Changing a minibinder against a Rhizobium DUF1311 protein

The target is a DUF1311 domain-containing protein from Rhizobium, and the sequence shown may be one domain of it. Its binding site is mostly helical, with a few loop residues, and mixes hydrophobic, polar and charged side chains.

Target sequence: MRRIILATFACVISGNAHADYREEIHNLAIQVNNATYSSLTTAYICRNVAGIDTYLKVRQKVEAVMARLSSDADLVRETIGSWETQLQKNRRYKNLGVTEKECTDALSDRDRKLDAAFNAMLDIRGDR

Starting 86-residue minibinder: QITIDDFIALIEQFKETKDSDLLKKAFQAIPALADEYDPADIFNLIIMLLQLYRFSSDGDLNDEEIKQYSDSIIDFAERIKEKKKQ

Predicted complex (target, then binder):
Amino acid sequence: MRRIILATFACVISGNAHADYREEIHNLAIQVNNATYSSLTTAYICRNVAGIDTYLKVRQKVEAVMARLSSDADLVRETIGSWETQLQKNRRYKNLGVTEKECTDALSDRDRKLDAAFNAMLDIRGDR
Amino acid sequence: QITIDDFIALIEQFKETKDSDLLKKAFQAIPALADEYDPADIFNLIIMLLQLYRFSSDGDLNDEEIKQYSDSIIDFAERIKEKKKQ
């Protein structure tokens, strides 16, 4: 399966380019939102193993990513605040018994996915 | 083709019926808006819609909270619609 695949490039009509852009903006916005939510959730679940400083760093990164992409900084702060409120209320996250290795692996995986989605969004928007 | 008025109508119907399929349709409408509206505004619509979807699906919102979240989405959608007219 390590064959070099030669792509025959068919001419793409400009309408198709707009359809790809529309779908990419939509999908990447969902991916970024899911990645930020999953990162914060993982940091919360892991707060007793990975520490509160790690949680605060993840929250700061989540806010920075969302604020970079949003037209409304107040919405970003309110959204993260509501996520934190729901995490604190949710009893399923209070006694999960996670290990240090599980947390290290999960935090790293979430961060990688967040960076990938964020950078892809910056690229498609031309915001580099 | 699907317009921002169609999106608003879906959220209005969700507010009345609480039928989660209407939120799924609202998500499906967003790509049609992405060419017409600023990507930062589209990002905000997705933030608000995902928050409504997640919390309503989990049973975390009472009827008044559903109305408030839905009205916030509608109000934001109306504001970006009016901004574009100018």
């Amino acid at each position: 399966m390590r064959r070099i695949i030669l792509a025959t490039f068919a001419c793409v009509i400009s309408g198709n380019a707009h359809a790809d852009y529309r779908e990419e903006i939509h999908n990447l916005a969902i991916q970024v939102n899911n990645a930020t939510y999953s990162s914060l959730t993982t940091a919360y679940i892991c707060r007793n193993v990975a520490g509160i400083d790690t949680y605060l760093k993840v929250r700061q990164k989540v806010e920075a990513v969302m604020a970079r992409l949003s037209s409304d900084a107040d919405l970003v702060r309110e959204t993260i605040g509501s996520w934190e409120t729901q995490l604190q209320k949710n009893r399923r996250y209070k006694n999960l018994g996670v290990t240090e290795k599980e947390c290290t692996d999960a935090l790293s995986d979430r961060d990688r996915k967040l960076d990938a989605a964020f950078n892809a969004m910056l690229d498609i928007r031309g915001d580099r | 083709q699907i317009t921002i008025d169609d999106f608003i109508a879906l959220i209005e119907q969700f507010k009345e019926t609480k039928d989660s399929d209407l939120l799924k349709k609202a998500f499906q409408a967003i790509p049609a808006l992405a060419d017409e509206y600023d990507p930062a505004d589209i990002f905000n619509l997705i933030i608000m819609l995902l928050q409504l979807y997640r919390f309503s699906s989990d049973g975390d919102l009472n009827d008044e909270e559903i109305k408030q979240y839905s009205d916030s989405i509608i109000d934001f959608a109306e504001r970006i619609k009016e901004k574009k007219k100018q």

Every structure and every effect on binding below is a computational judgment about a predicted interface, not a measurement. Each candidate is built from, and compared with, the best design so far, called the baseline. Changed positions always belong to the binder, and the residues they touch belong to the target.

1. The first candidate changes L to Y at position 50 and F to M at position 55, both in the binder's third helix. L50 rests on target N33, and F55 on S82, W83 and Q86. When both changes are applied, predicted binding weakens sharply. Y50 adds a hydrogen bond to N34, but M55 keeps only Q86. Lost aromatic packing against W83 may contribute, though either change could be responsible.

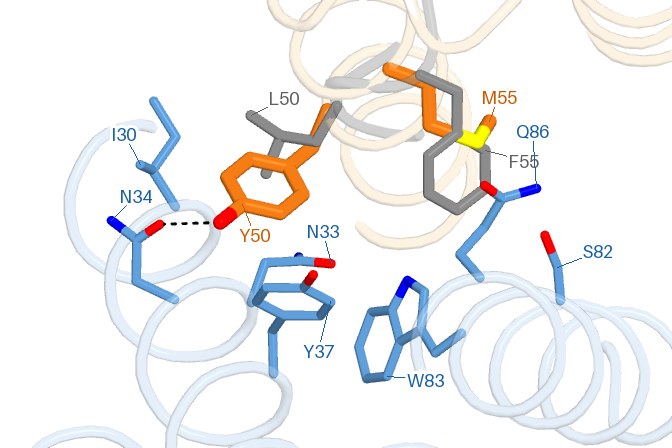
L to Y at position 50 and F to M at position 55 near target N33, N34, W83 and Q86, with old side chains gray, new ones orange and target residues blue. The close-ups each come from a single predicted structure, whose polar contacts are dashed; the description keeps to bonds found in a majority of the models.

2. Next come I to V at position 47, in the third helix, and Y to R at position 69, in the fourth. I47 touches target M66, L75 and T79, while Y69 grazes S82. This binder is predicted to be stronger and becomes the baseline. V47 keeps M66 and T79, and R69 hydrogen-bonds to S82. Flexible arginine may reach the serine hydroxyl more easily, but neither change is tested alone.

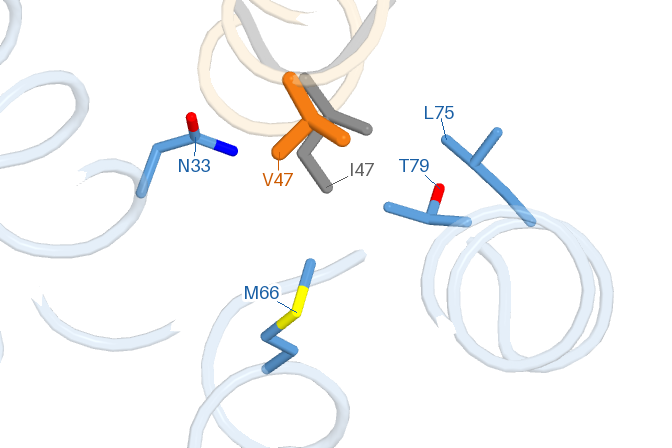
I to V at position 47, near target M66, L75 and T79.

3. This candidate changes K to R at position 83, a fourth-helix site with no lasting target contact. The change seems to do nothing to predicted binding and is dropped. Arginine also finds no steady partner and preserves the charge, which probably explains the tie.

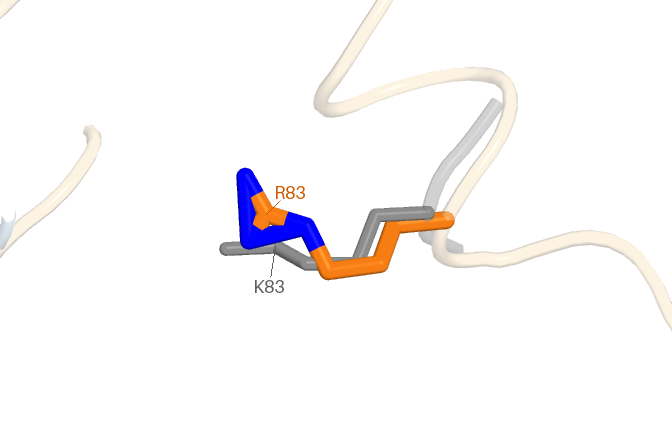
K to R at position 83, with no target residue close enough to draw.

4. Two third-helix changes follow: F to L at position 43 and R to Q at position 54. F43 sits against target A29, V32, L69 and S70, while R54 hydrogen-bonds to N34 and leans on Y37. With this pair, the modelled association deteriorates greatly. The binder shifts, with L43 touching L28, A29 and L69, and Q54 meeting F9 and hydrogen-bonding to W83. Leucine may fill the largely hydrophobic patch less well, although the two effects cannot be separated.

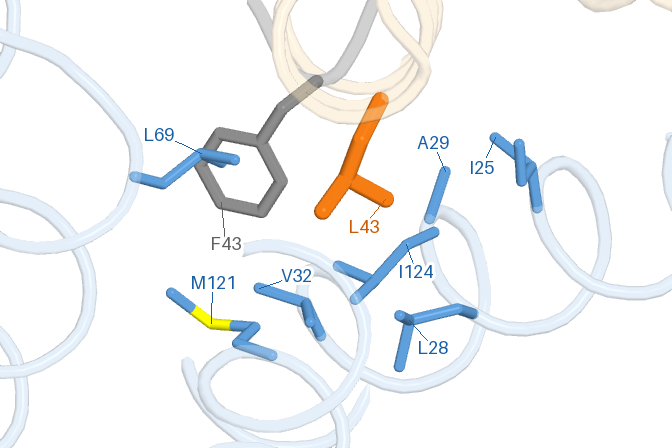
F to L at position 43, near target L28, A29, V32 and L69.

5. Here R to I at position 54 accompanies F to I at position 76, in the fourth helix. R54 engages target N34 and Y37, and F76 only brushes S71. Predicted affinity falls far below the baseline. I76 reaches L75, but I54 has no steady partner. Giving up arginine's contacts without enough compensation may be the cost, though position 76 could also matter.

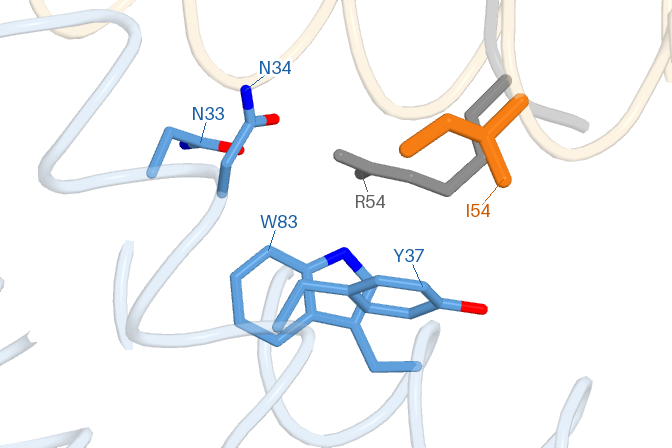
R to I at position 54, near target N33, N34 and Y37.

6. The changes are N to A at position 44, in the third helix, and E to D at position 65, in the fourth. N44 hydrogen-bonds to target S70 and S71 and touches L75, whereas E65 hardly reaches K89. Once both are made, binding is expected to weaken greatly. A44 only skims its former partners, and D65 has none. Alanine's side chain cannot hydrogen-bond to the serine loop, a likely cause despite a new backbone bond between binder A40 and target S71.

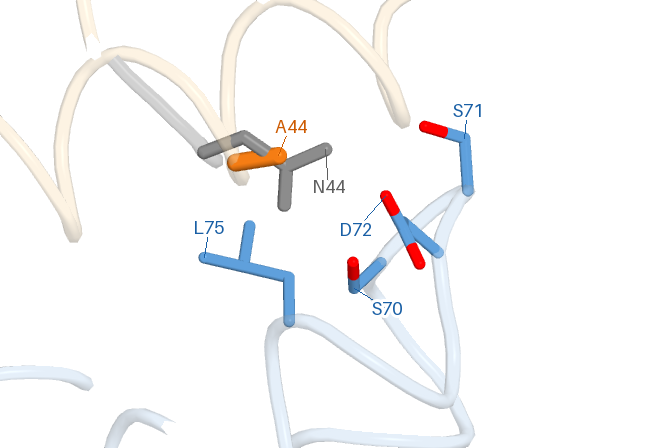
N to A at position 44, near target S70, S71 and L75.

7. Now L to Y at position 50 appears alone. In the baseline, leucine lies against target I30 and N33. The tyrosine binder is predicted to be weaker. Y50 touches N33, N34 and Y37 and hydrogen-bonds to N34, but both it and binder I46 lose target I30. A new hydrogen bond apparently does not repay that lost hydrophobic packing.

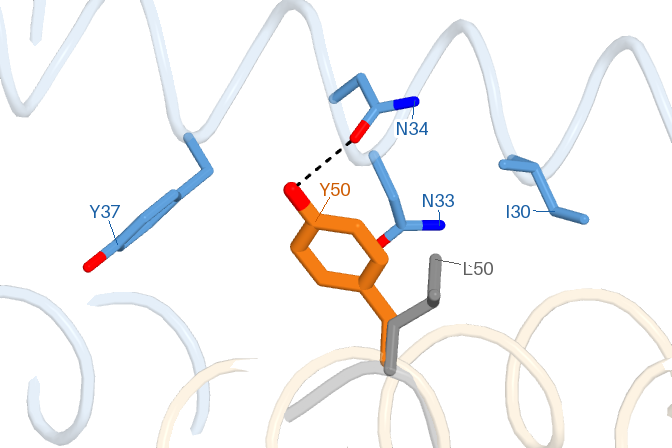
L to Y at position 50, near target I30, N33, N34 and Y37.

8. This candidate pairs F to H at position 55 with D to A at loop position 60. F55 contacts target W83 and Q86, and D60 grazes Q86 and K89. The changes seem to hurt predicted binding. H55 retains only Q86, which A60 just brushes. Histidine, like methionine earlier, loses W83, suggesting that phenylalanine suits the tryptophan better, although neither replacement is tested alone.

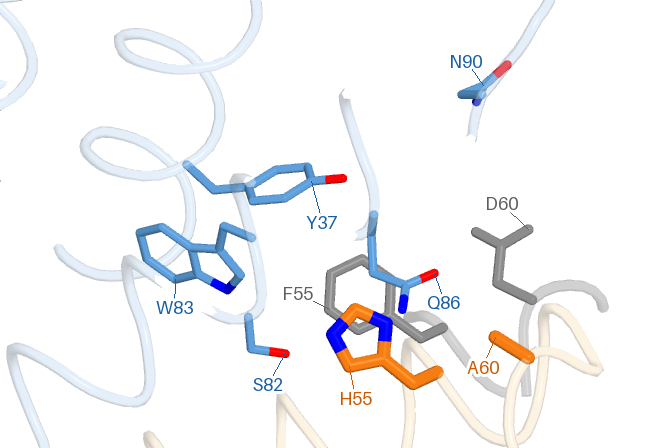
F to H at position 55 and D to A at position 60, near target W83 and Q86.

9. Next are P to S at position 39, early in the third helix, and D to E at position 60. P39 rests on target R125, and D60 lightly touches Q86 and K89. With these changes, the computed association deteriorates sharply. Yet S39 hydrogen-bonds to R125 and E60 to N90, so the contacts do not explain the loss.

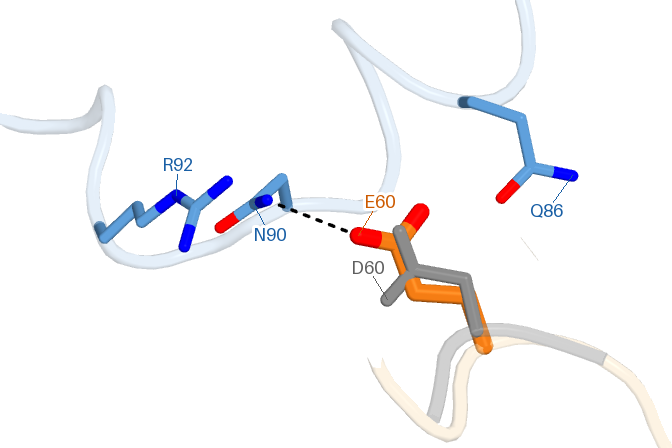
D to E at position 60, near target Q86, N90 and R92.

10. In the second helix, P to K at position 31 replaces a residue lying against target E23 and H26. Predicted affinity increases greatly, and this becomes the baseline. K31 keeps both contacts and adds a salt bridge to E23, while binder F27 gains a backbone hydrogen bond to H26. Charge pairing is the likely reason, and removing a proline may also ease the helix.

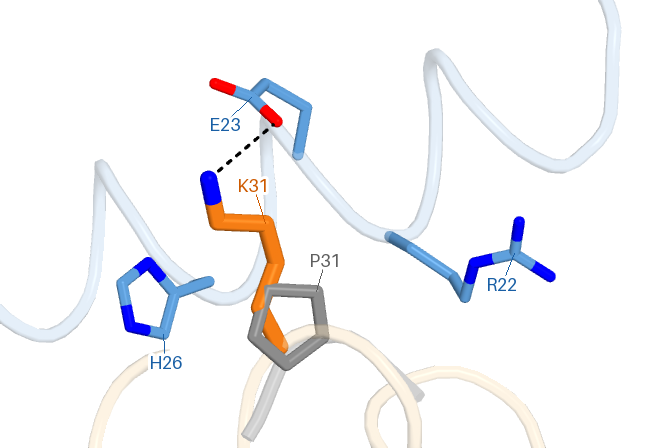
P to K at position 31, near target R22, E23 and H26.

11. This candidate changes L to I at position 50, where leucine touches target I30 and N33. When the change is applied, predicted binding persists about unchanged, so leucine stays. Isoleucine keeps both partners, suggesting that either medium-sized aliphatic side chain fits.

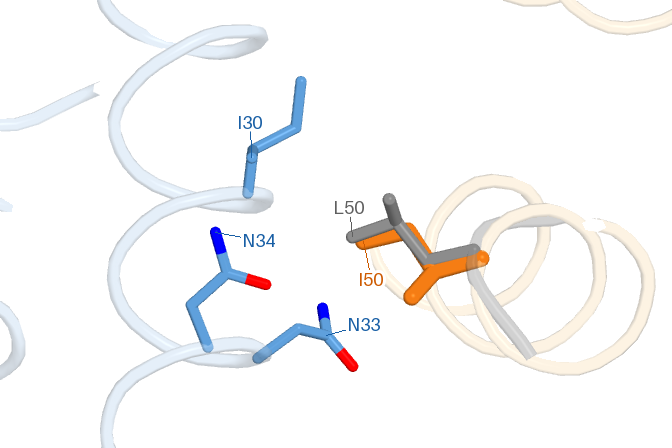
L to I at position 50, near target I30, N33 and N34.

12. The change D to E at position 21 falls on a second-helix residue with no stable target contact. The resulting binder is predicted to be comparable to the baseline, which stands. Glutamate carries the same charge and also lacks a partner, so the interface probably feels little difference.

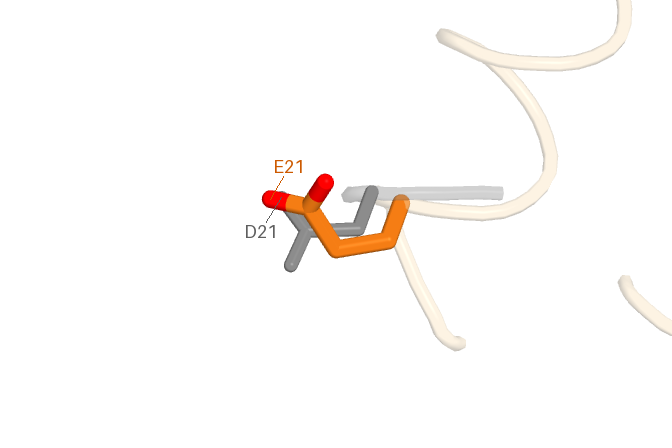
D to E at position 21, with no target residue near enough to show.

13. Here N to H at position 44 joins I to V at position 46. N44 hydrogen-bonds to target S70 and S71, and I46 contacts A29 and I30. The pair seems to hurt modelled binding. V46 keeps both partners, while H44 bonds to S70 and touches L75 and V76 but loses S71. The bulkier ring may match the serine loop less well.

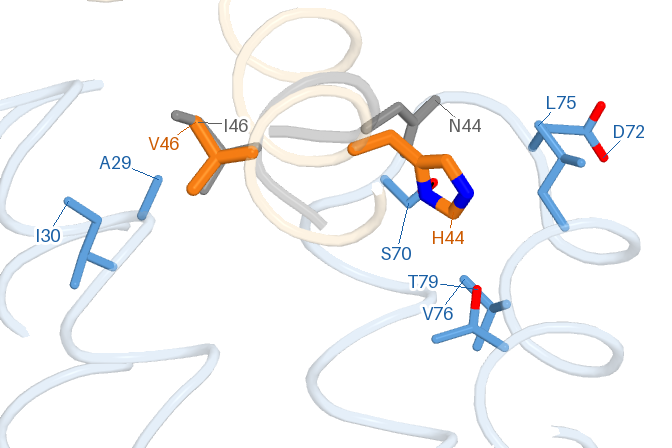
N to H at position 44 and I to V at position 46, near target A29, I30, S70 and L75.

14. Now N to H at position 44 comes with A to E at position 32, in the second helix. N44 bonds to both target serines, and A32 grazes R22. With these changes, the predicted association deteriorates. E32 forms a salt bridge with R22, but H44 again loses S71. Histidine is the shared suspect in these two candidates, though it is never isolated.

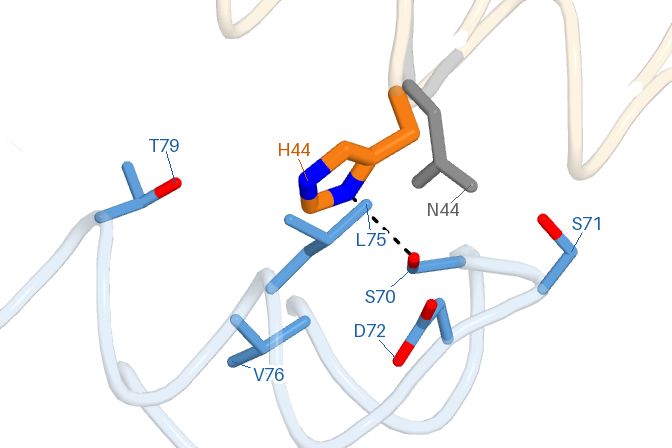
N to H at position 44, near target S70, S71, L75 and V76.

15. This candidate combines I to Y at position 46 with R to S at position 54. I46 touches target A29 and I30, while R54 hydrogen-bonds to N33 and N34 and rests on Y37. Computed affinity increases, and both changes enter the baseline. Y46 keeps its partners and adds packing and a hydrogen bond to H26, while S54 trades arginine's contacts for F9. Tyrosine's reach may offset those lost bonds, but the credit belongs to the pair.

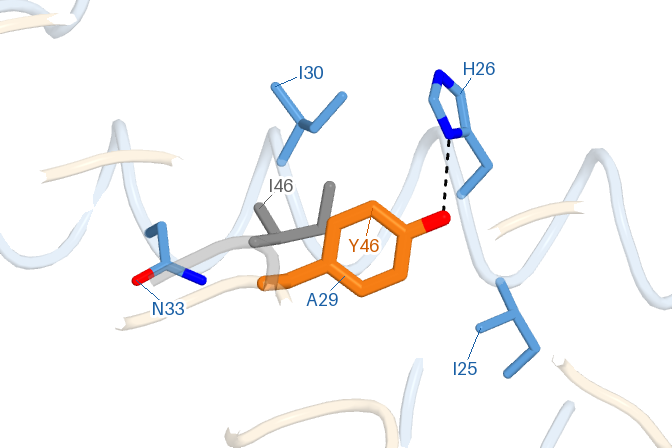
I to Y at position 46, near target H26, A29 and I30.

16. In the third helix, Y to W at position 53 replaces a ring resting on target V12. With tryptophan in place, binding is expected to stay about the same, so tyrosine remains. W53 touches F9 instead, apparently exchanging one hydrophobic contact for a similar one.

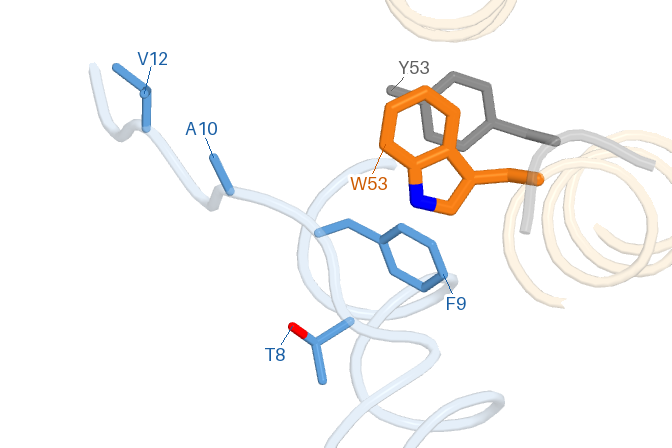
Y to W at position 53, near target F9 and V12.

The best design is candidate 15, which is predicted to bind far better than the start. It carries P to K at position 31, I to Y at 46, I to V at 47, R to S at 54 and Y to R at 69.

Final sequence: QITIDDFIALIEQFKETKDSDLLKKAFQAIKALADEYDPADIFNLYVMLLQLYSFSSDGDLNDEEIKQRSDSIIDFAERIKEKKKQ

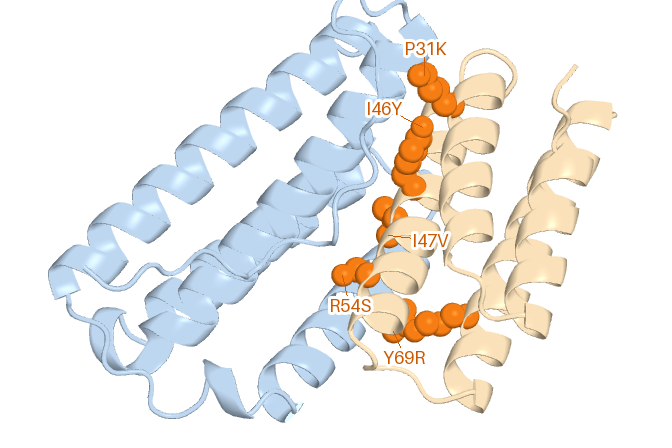
The final complex, with the target pale blue, the binder pale orange and side chains that differ from the start as orange spheres.

Against this target, the predictions most clearly favor lysine at binder position 31, opposite target E23. Along the binder's third helix, they appear to favor phenylalanine at 43 against V32 and L69, asparagine at 44 for the serine loop, leucine or isoleucine at 50 against I30, and phenylalanine at 55 against W83. Tyrosine at 46 with serine at 54, and valine at 47 with arginine at 69, are favored as pairs. The predictions disfavor tyrosine at 50 and, on the evidence of paired changes only, the replacements tried at 43, 44 and 55. Conservative swaps away from the interface offer little, and an extra hydrogen bond or salt bridge is no assurance of better predicted binding, especially when existing contacts are given up.